# Side-chain swaps in an antibody Fv directed at KaiA

Target, the circadian clock oscillator protein KaiA from Cyanophyceae: MSQSEIMLVFEQMNPNQKKEMLQQVKSEYRQILIKYFTNDINLKEKIDKLIHAIFRANIPVPQIIEIHMELVDEFAKQLKIEGRSDYNSLLLDYRLTLIDMLAHLCEIYRRSGTSKG

Starting Fv, with the heavy chain (HC) and light chain (LC) each numbered sequentially: VH: EVQLVESGGGLVQPGGSLRLSCAASGFIFKIFKMNWVRQAPGKGLEWVGEIDDKDITYTTHYAESVKGRFTISRDDSKNSLYLQMNSLKTEDTAVYYCARRDQFKGRAKSKNLKSDPWGQGTTVTVSS VL: DIVMTQTPLSLSVTPGQPASISCKSSQSLVRKYGGTSLNWVLQKPGQSPQRLIYEASFRSSGVPDRFSGSGSGTDFTLKISRVEAEDVGVYYCMQSFNYWTFGQGTKLEIK

Here is the predicted structure of the unmutated complex.
Amino acid sequence: MSQSEIMLVFEQMNPNQKKEMLQQVKSEYRQILIKYFTNDINLKEKIDKLIHAIFRANIPVPQIIEIHMELVDEFAKQLKIEGRSDYNSLLLDYRLTLIDMLAHLCEIYRRSGTSKG
Amino acid sequence: EVQLVESGGGLVQPGGSLRLSCAASGFIFKIFKMNWVRQAPGKGLEWVGEIDDKDITYTTHYAESVKGRFTISRDDSKNSLYLQMNSLKTEDTAVYYCARRDQFKGRAKSKNLKSDPWGQGTTVTVSS
Amino acid sequence: DIVMTQTPLSLSVTPGQPASISCKSSQSLVRKYGGTSLNWVLQKPGQSPQRLIYEASFRSSGVPDRFSGSGSGTDFTLKISRVEAEDVGVYYCMQSFNYWTFGQGTKLEIK
Repeated sequence: MSQSEIMLVFEQMNPNQKKEMLQQVKSEYRQILIKYFTNDINLKEKIDKLIHAIFRANIPVPQIIEIHMELVDEFAKQLKIEGRSDYNSLLLDYRLTLIDMLAHLCEIYRRSGTSKG
Repeated sequence: EVQLVESGGGLVQPGGSLRLSCAASGFIFKIFKMNWVRQAPGKGLEWVGEIDDKDITYTTHYAESVKGRFTISRDDSKNSLYLQMNSLKTEDTAVYYCARRDQFKGRAKSKNLKSDPWGQGTTVTVSS
Repeated sequence: DIVMTQTPLSLSVTPGQPASISCKSSQSLVRKYGGTSLNWVLQKPGQSPQRLIYEASFRSSGVPDRFSGSGSGTDFTLKISRVEAEDVGVYYCMQSFNYWTFGQGTKLEIK
């Protein structure tokens, strides 16, 4: 997500801006999913960056769940084509990644409310 | 079926340049990190470098022995991986393989996963 | 960079006898959420490398059960319970924790 797009909240964006924002979030979240159970040294920073972008743009949280489900469906198709026998267990594990992302988002909202209160 | 085919090897003088290609098929190339690995005659396997997918702007990382001289690139529209080799030295003589990074890992340890194939390799000879 | 040290570098075995290859990494290969990024790769004469063992101890599809991997953290072992003629080749341990690094290789020969 570009830093210039952080200046607008999601509800104020036109349809093209919303589409571009959601596509960027999806792209970044794809990388988090693929790398979550690997040892990517930049993963924490990627998660923090994406969570901050979602918060600053005030993206509705259900949009994140929709993006997750789209990605899981795409991964299932890829893994079936490759004959992977473990795709169901893997995609179930990615639900833990979603939980972690939502927990980080909840924590940012908690800190923002506490800081302002 | 996952397939990788390397090409572009040949004979080149020290200081010269050569570009290797790797044609990929049987998988969604654009979402995978890709690697180059080499094997000098009578020697072991040596990792050369890795290129990320488009979502990370094709970031690359290299072994110290080739850093500054080799450049990895990719063209996702052609399902192709490239290795540009400049300032070649005699110690760069090797068979060069491309390989797909193992991705889509989880917590559950799954048994009997298929092993990704490597290509057949392409031979680079750097000799006066 | 993670250094992988493999011993022995050469192994000559009577058919039907066991073989054991050791591999040590310069740092732990255990991932934060579980799993171990250690692989064993076999290169048979005249062939491209193929992965035998992933996650330190899991056999790839089609690999005979006479091959077993063990270990965690930094110390790993590949065992062949009964060496057969087709097992000839060079065995590499390979870490995939932070990019890739290969051990020096162990050449297995039949006496």

All structures and binding effects were computed rather than measured, and may be mistaken.

## The HC loops and the KaiA helices

HC Ile31→Leu + HC Asp55→Ser + LC Gly35→His came out far ahead of the starting Fv in the prediction and became the parent sequence. In CDR-H1, Ile31 had only grazed KaiA Ile34, whereas leucine lay against KaiA Phe75 and Gln78. HC Ser55 kept a hydrogen bond to KaiA Gln31 but lost one to Ser27, and LC His35 reached KaiA Thr38, where glycine had made no steady contact. Added packing may have helped, but the pose also shifted, and no single swap could be credited.

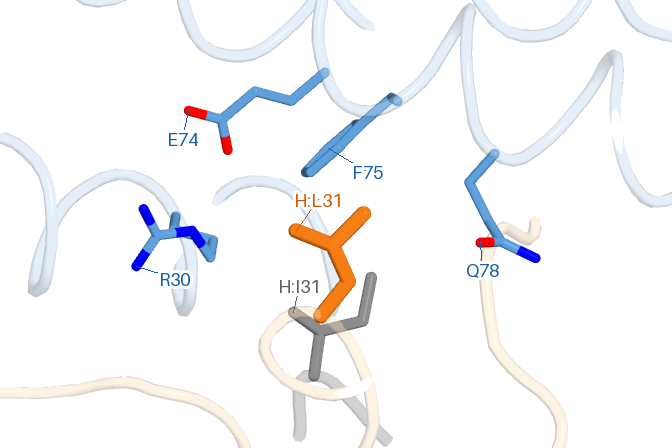
HC Ile31→Leu, with the old side chain gray, the new one orange, and KaiA Arg30, Glu74, Phe75 and Gln78 blue. Here and below, any dashes link polar atoms that lie close in one sampled model; some don't hold up in repeat predictions, and the text doesn't count them.

HC Lys30→Arg + HC Ile56→Gln was predicted to be neutral and was not kept. The arginine formed a salt bridge with KaiA Glu74, while HC position 56 traded contact with KaiA Gln24 for a hydrogen bond to Gln31. HC Leu31 lost its contact with KaiA Phe75, possibly offsetting these polar gains.

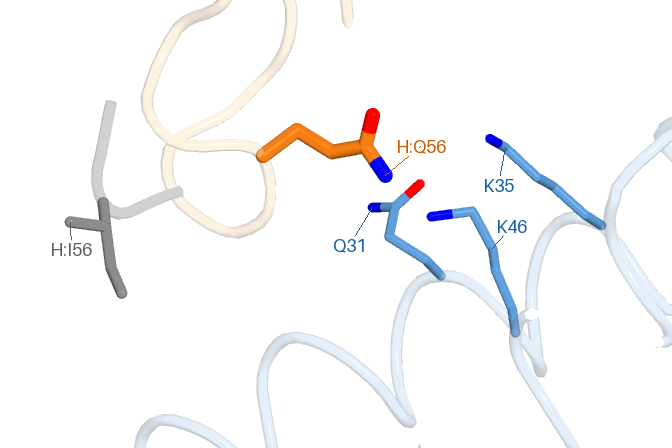
HC Ile56→Gln near KaiA Gln31, Lys35 and Lys46, with the old binder overlaid on the new pose.

HC Leu31→Gln + HC Phe104→Lys was predicted to be severely damaging and was discarded. Both original side chains had rested against KaiA Phe75 and Gln78, with the CDR-H3 phenylalanine also reaching Leu79. The mutant could not be placed reliably, plausibly because polar and charged groups suited this largely nonpolar patch poorly.

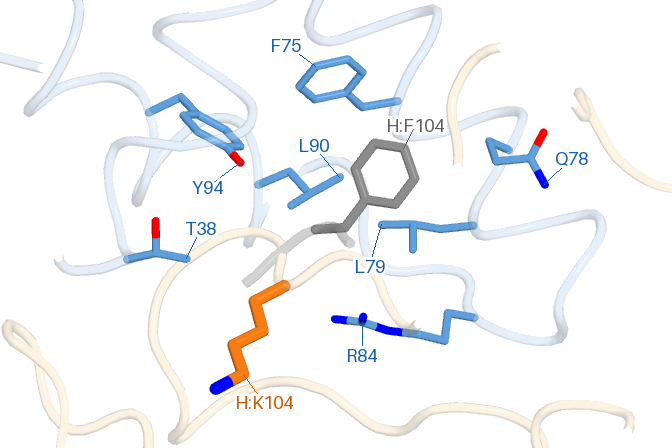
HC Phe104→Lys among KaiA residues including Phe75, Gln78, Leu79 and Arg84.

## The LC loops and CDR-H3

LC Tyr33→Lys came out level with the parent sequence, which was retained. Like tyrosine, this CDR-L1 lysine leaned on KaiA Phe37, and it added a hydrogen bond to the backbone of KaiA Tyr36. Its long hydrocarbon stem apparently stood in for the ring.

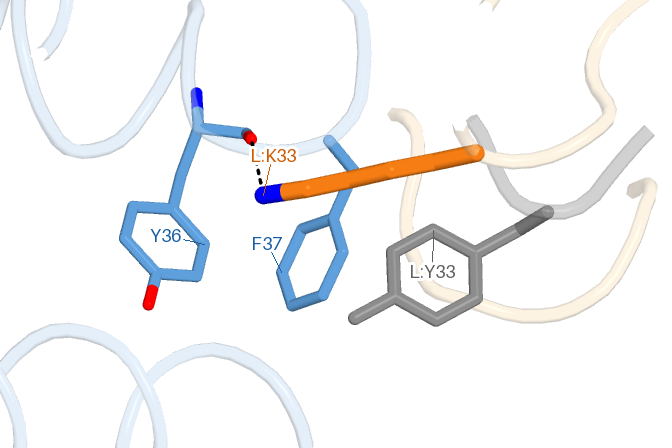
LC Tyr33→Lys beside KaiA Tyr36 and Phe37.

HC Lys33→Ile + LC Arg31→Asn was predicted to be advantageous and was carried forward. Isoleucine removed a positive charge next to KaiA Lys35, which now formed a salt bridge with HC Asp52. The LC swap moved a hydrogen bond from the backbone of KaiA Thr38 to that of Phe37, and its packing from Thr38 to Asn39. Relief of repulsion was a plausible cause, although the swaps were not tested separately.

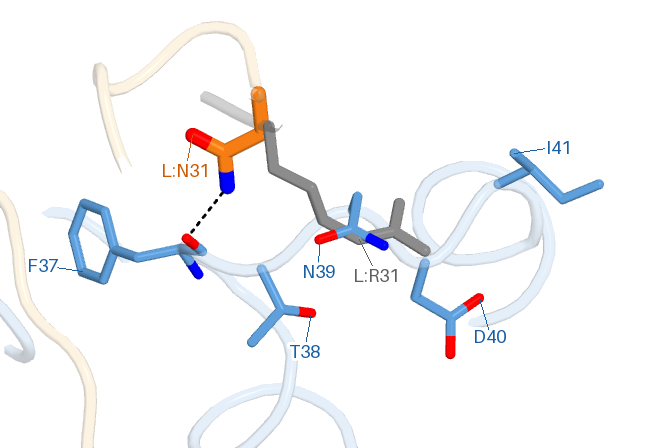
LC Arg31→Asn beside KaiA Phe37, Thr38 and Asn39.

HC Phe104→Ser + HC Gly106→Ser + LC Asn98→Ile was much less likely to bind, by the model, and was dropped. No dependable complex emerged. The glycine and asparagine had only brushed KaiA, so loss of the ring against KaiA Phe75, Gln78 and Leu79 was the simplest explanation, though replacing glycine can also strain a loop.

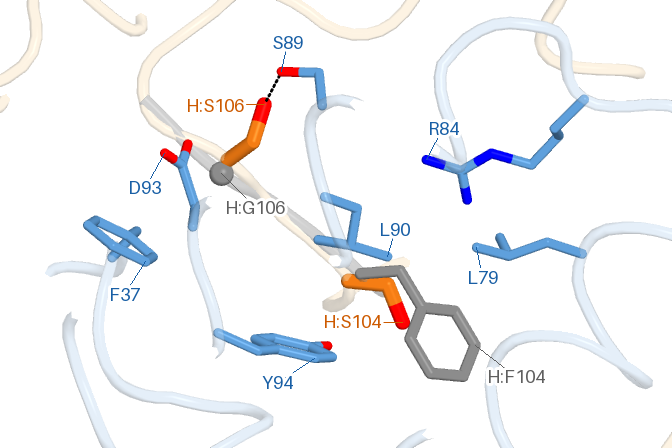
HC Phe104→Ser + HC Gly106→Ser with KaiA residues including Phe37, Leu79, Arg84 and Asp93.

HC Arg100→Gly + HC Ala108→Leu + LC Phe97→Asp fell far behind in the prediction and was rejected. Glycine abolished the salt bridge from CDR-H3 to KaiA Glu82, perhaps the main cost. Leucine, like alanine, scarcely met KaiA Asp93, and aspartate still touched and hydrogen-bonded to KaiA Asn39, though without an aromatic face.

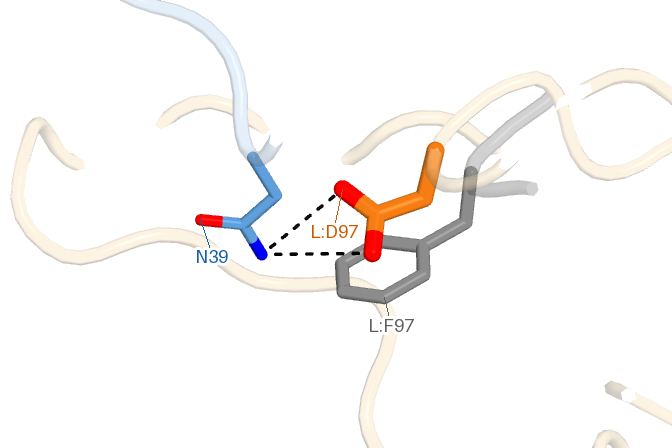
LC Phe97→Asp beside KaiA Asn39.

LC Phe97→Tyr was predicted to be tolerated without benefit and was not adopted. Either CDR-L3 residue lay against KaiA Asn39 and made a backbone hydrogen bond to it, so the extra hydroxyl seemed to add little.

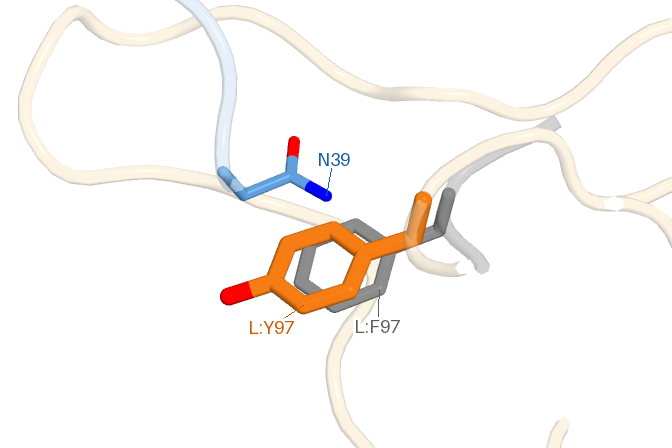
LC Phe97→Tyr beside KaiA Asn39.

## The HC loops and the charged residues of KaiA

HC Leu31→Glu + HC Phe32→Thr + HC Lys114→Asn was inferior by the score and was set aside. In a shifted pose, glutamate paired with KaiA Arg30 instead of covering Phe75 and Gln78. Threonine lost the ring's contact with KaiA Gln78, and asparagine lost a marginal one with Glu82. The new salt bridge apparently did not repay the lost packing and the broken pair between HC Asp52 and KaiA Lys35.

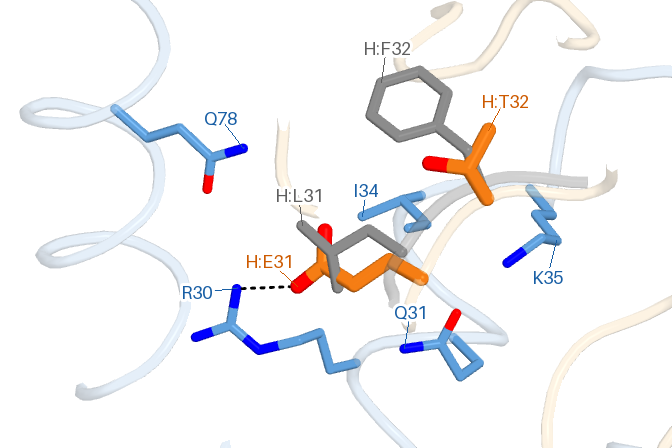
HC Leu31→Glu + HC Phe32→Thr near KaiA Arg30, Lys35 and Gln78, with the old binder overlaid on the new pose.

HC Phe32→Ile + HC Arg107→Thr + HC Lys114→Phe came out behind in the prediction, leaving the parent sequence unchanged. Isoleucine still met KaiA Gln78, and the new phenylalanine rested on Glu82. Threonine preserved contacts with KaiA Phe37 and Asp93 but lacked arginine's salt bridge to Asp93 and its reach to Leu96, which may explain the decline.

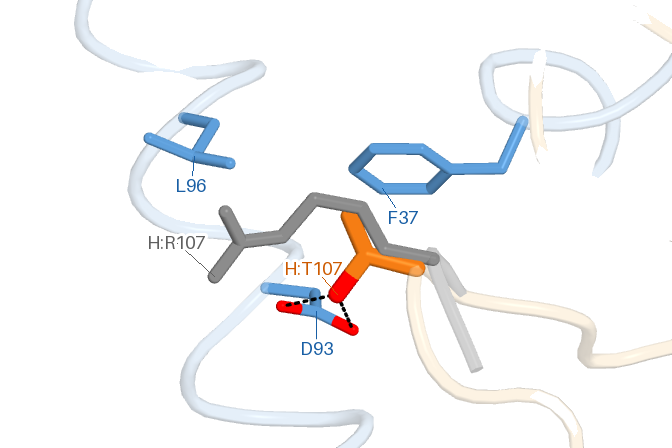
HC Arg107→Thr with KaiA Phe37, Asp93 and Leu96.

HC Asp53→Ile was more likely to bind, by the model, and entered the parent sequence. This CDR-H2 aspartate had made a salt bridge with KaiA Arg30 and a backbone hydrogen bond to Gln31; isoleucine instead nestled against both. HC Lys30 also paired with KaiA Glu74, despite nearing KaiA Arg30. Exposed salt bridges compete with water, so covering the hydrocarbon parts of polar side chains may have been worth more here.

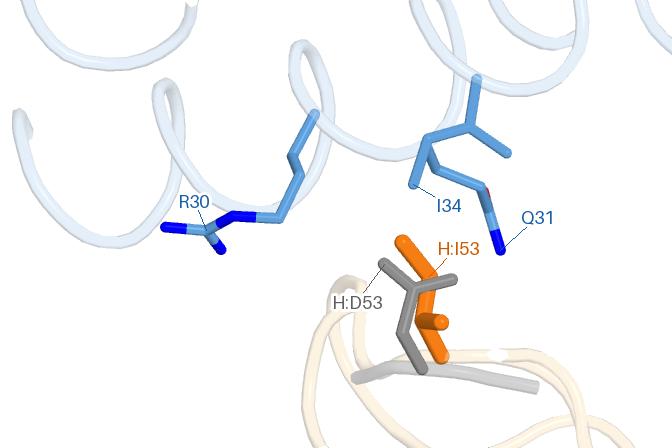
HC Asp53→Ile with KaiA Arg30, Gln31 and Ile34.

HC Leu31→Arg + HC Ser55→Tyr was far inferior by the score and was discarded. Arginine took over the salt bridge to KaiA Glu74 from HC Lys30, but lost contact with KaiA Phe75 and sat near the positive KaiA Arg30. Tyrosine exchanged a backbone hydrogen bond to KaiA Gln24 for contacts with Glu28 and Gln31. Either the charge or the added bulk could have been responsible.

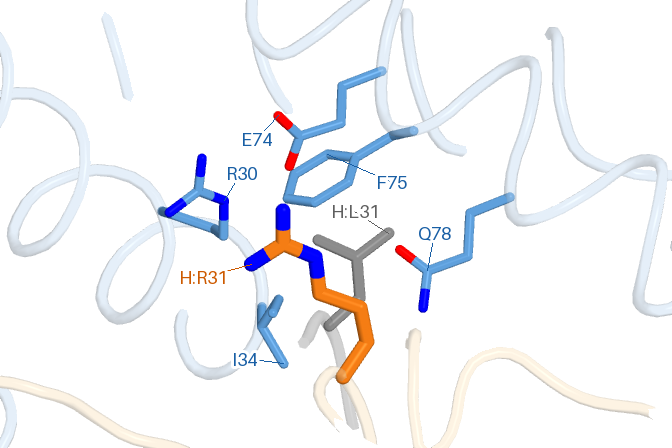
HC Leu31→Arg with KaiA Arg30, Glu74, Phe75 and Gln78.

HC Asp52→Asn + HC Arg100→Gln + HC Arg107→His was predicted to be highly damaging and was not kept. The original residues had formed salt bridges with KaiA Lys35, Glu82 and Asp93, respectively. The mutant gave no trustworthy structure, suggesting that these charge pairs mattered collectively.

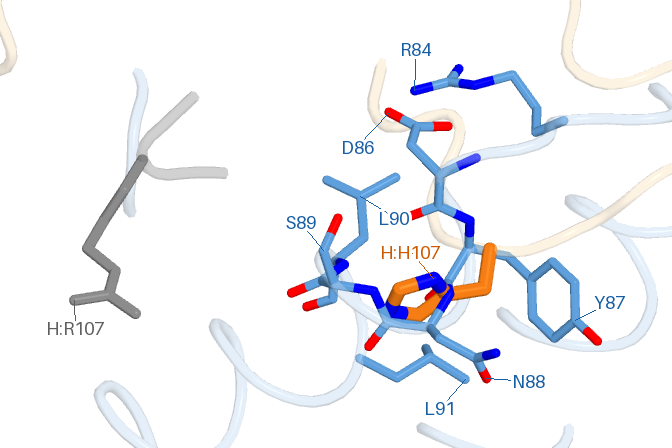
HC Arg107→His near KaiA Arg84, Asp86 and Leu90, with the mutant overlaid on the earlier pose.

## The rim and the patch around KaiA Phe75

HC Lys54→Ser made no appreciable difference to the prediction and was not adopted. Both residues only skimmed KaiA Ser27, consistent with a peripheral position.

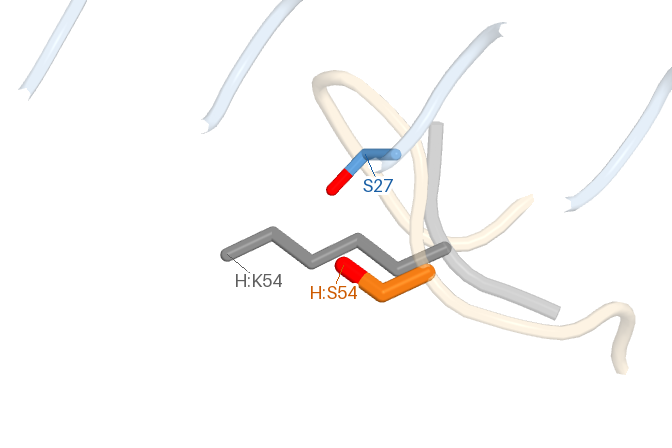
HC Lys54→Ser beside KaiA Ser27.

HC Ile33→Leu + HC Phe104→Trp was predicted to be tolerated, but did not displace the parent sequence. Leucine stayed at the fringe, near KaiA Ile34 and Lys35. Tryptophan kept the phenylalanine's contacts and added KaiA Ile34, implying room for a larger ring without a clear reward.

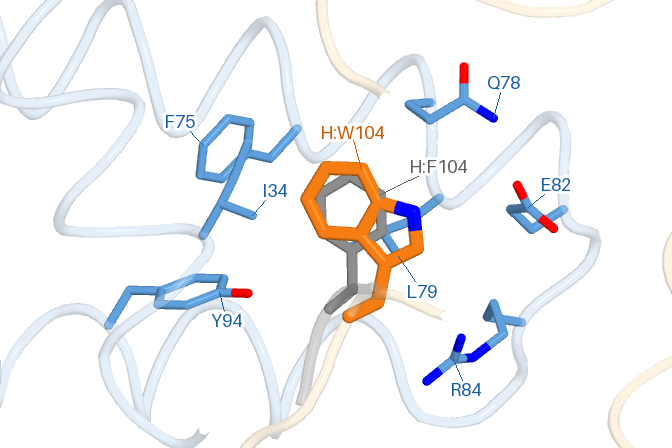
HC Phe104→Trp among KaiA residues including Ile34, Phe75, Gln78 and Leu79.

HC Phe27→Leu was about equal by the score and was left out. Neither side chain made more than glancing contact with KaiA Gln78, so the ring appeared dispensable.

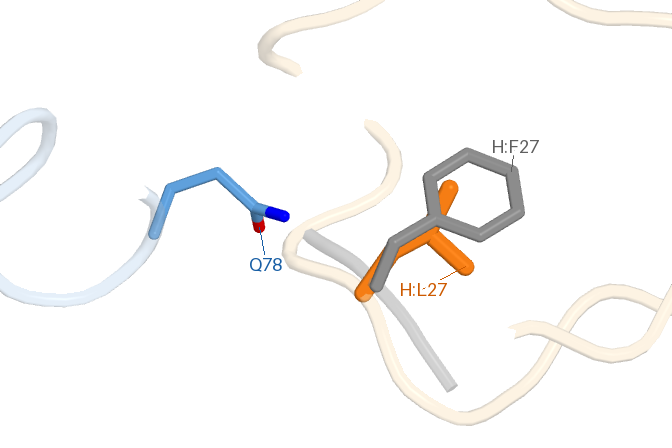
HC Phe27→Leu beside KaiA Gln78.

## The whole interface

The best design overall carried HC Ile31→Leu + HC Lys33→Ile + HC Asp53→Ile + HC Asp55→Ser + LC Arg31→Asn + LC Gly35→His. It came out far ahead of the start in the prediction, with a confidently modelled interface.

Final Fv: VH: EVQLVESGGGLVQPGGSLRLSCAASGFIFKLFIMNWVRQAPGKGLEWVGEIDIKSITYTTHYAESVKGRFTISRDDSKNSLYLQMNSLKTEDTAVYYCARRDQFKGRAKSKNLKSDPWGQGTTVTVSS VL: DIVMTQTPLSLSVTPGQPASISCKSSQSLVNKYGHTSLNWVLQKPGQSPQRLIYEASFRSSGVPDRFSGSGSGTDFTLKISRVEAEDVGVYYCMQSFNYWTFGQGTKLEIK

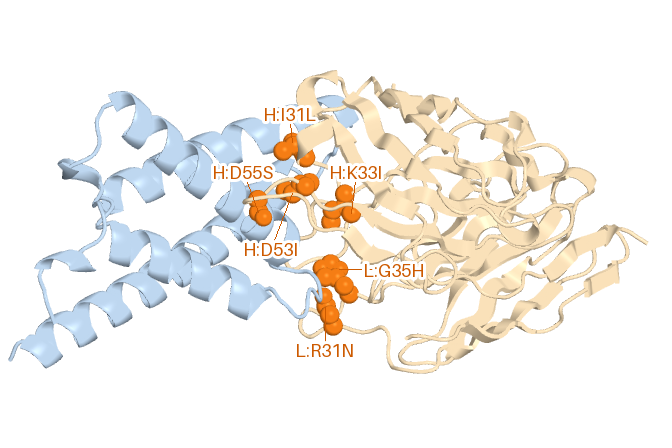
The final complex, with KaiA pale blue, the Fv pale orange and side chains differing from the start as orange spheres.

The predictions favored nonpolar cover for the helical patch around KaiA Phe75, Gln78 and Leu79, with leucine at HC 31 and phenylalanine or tryptophan at HC 104. They also preferred isoleucine over aspartate at HC 53, against KaiA Arg30 and Gln31. Around these contacts they favored complementary charges: HC Asp52 for KaiA Lys35, HC Arg100 for KaiA Glu82, and HC Arg107 for KaiA Asp93. The KaiA loop from Phe37 to Asn39 was met by LC Asn31, and accepted tyrosine or lysine at LC 33 and phenylalanine or tyrosine at LC 97.

The predictions argued against polar or charged residues at HC 31 and 104, a positive charge at HC 33, and removal of the CDR-H3 arginines. These cautions rested on combined swaps, so the share of each position remained an inference.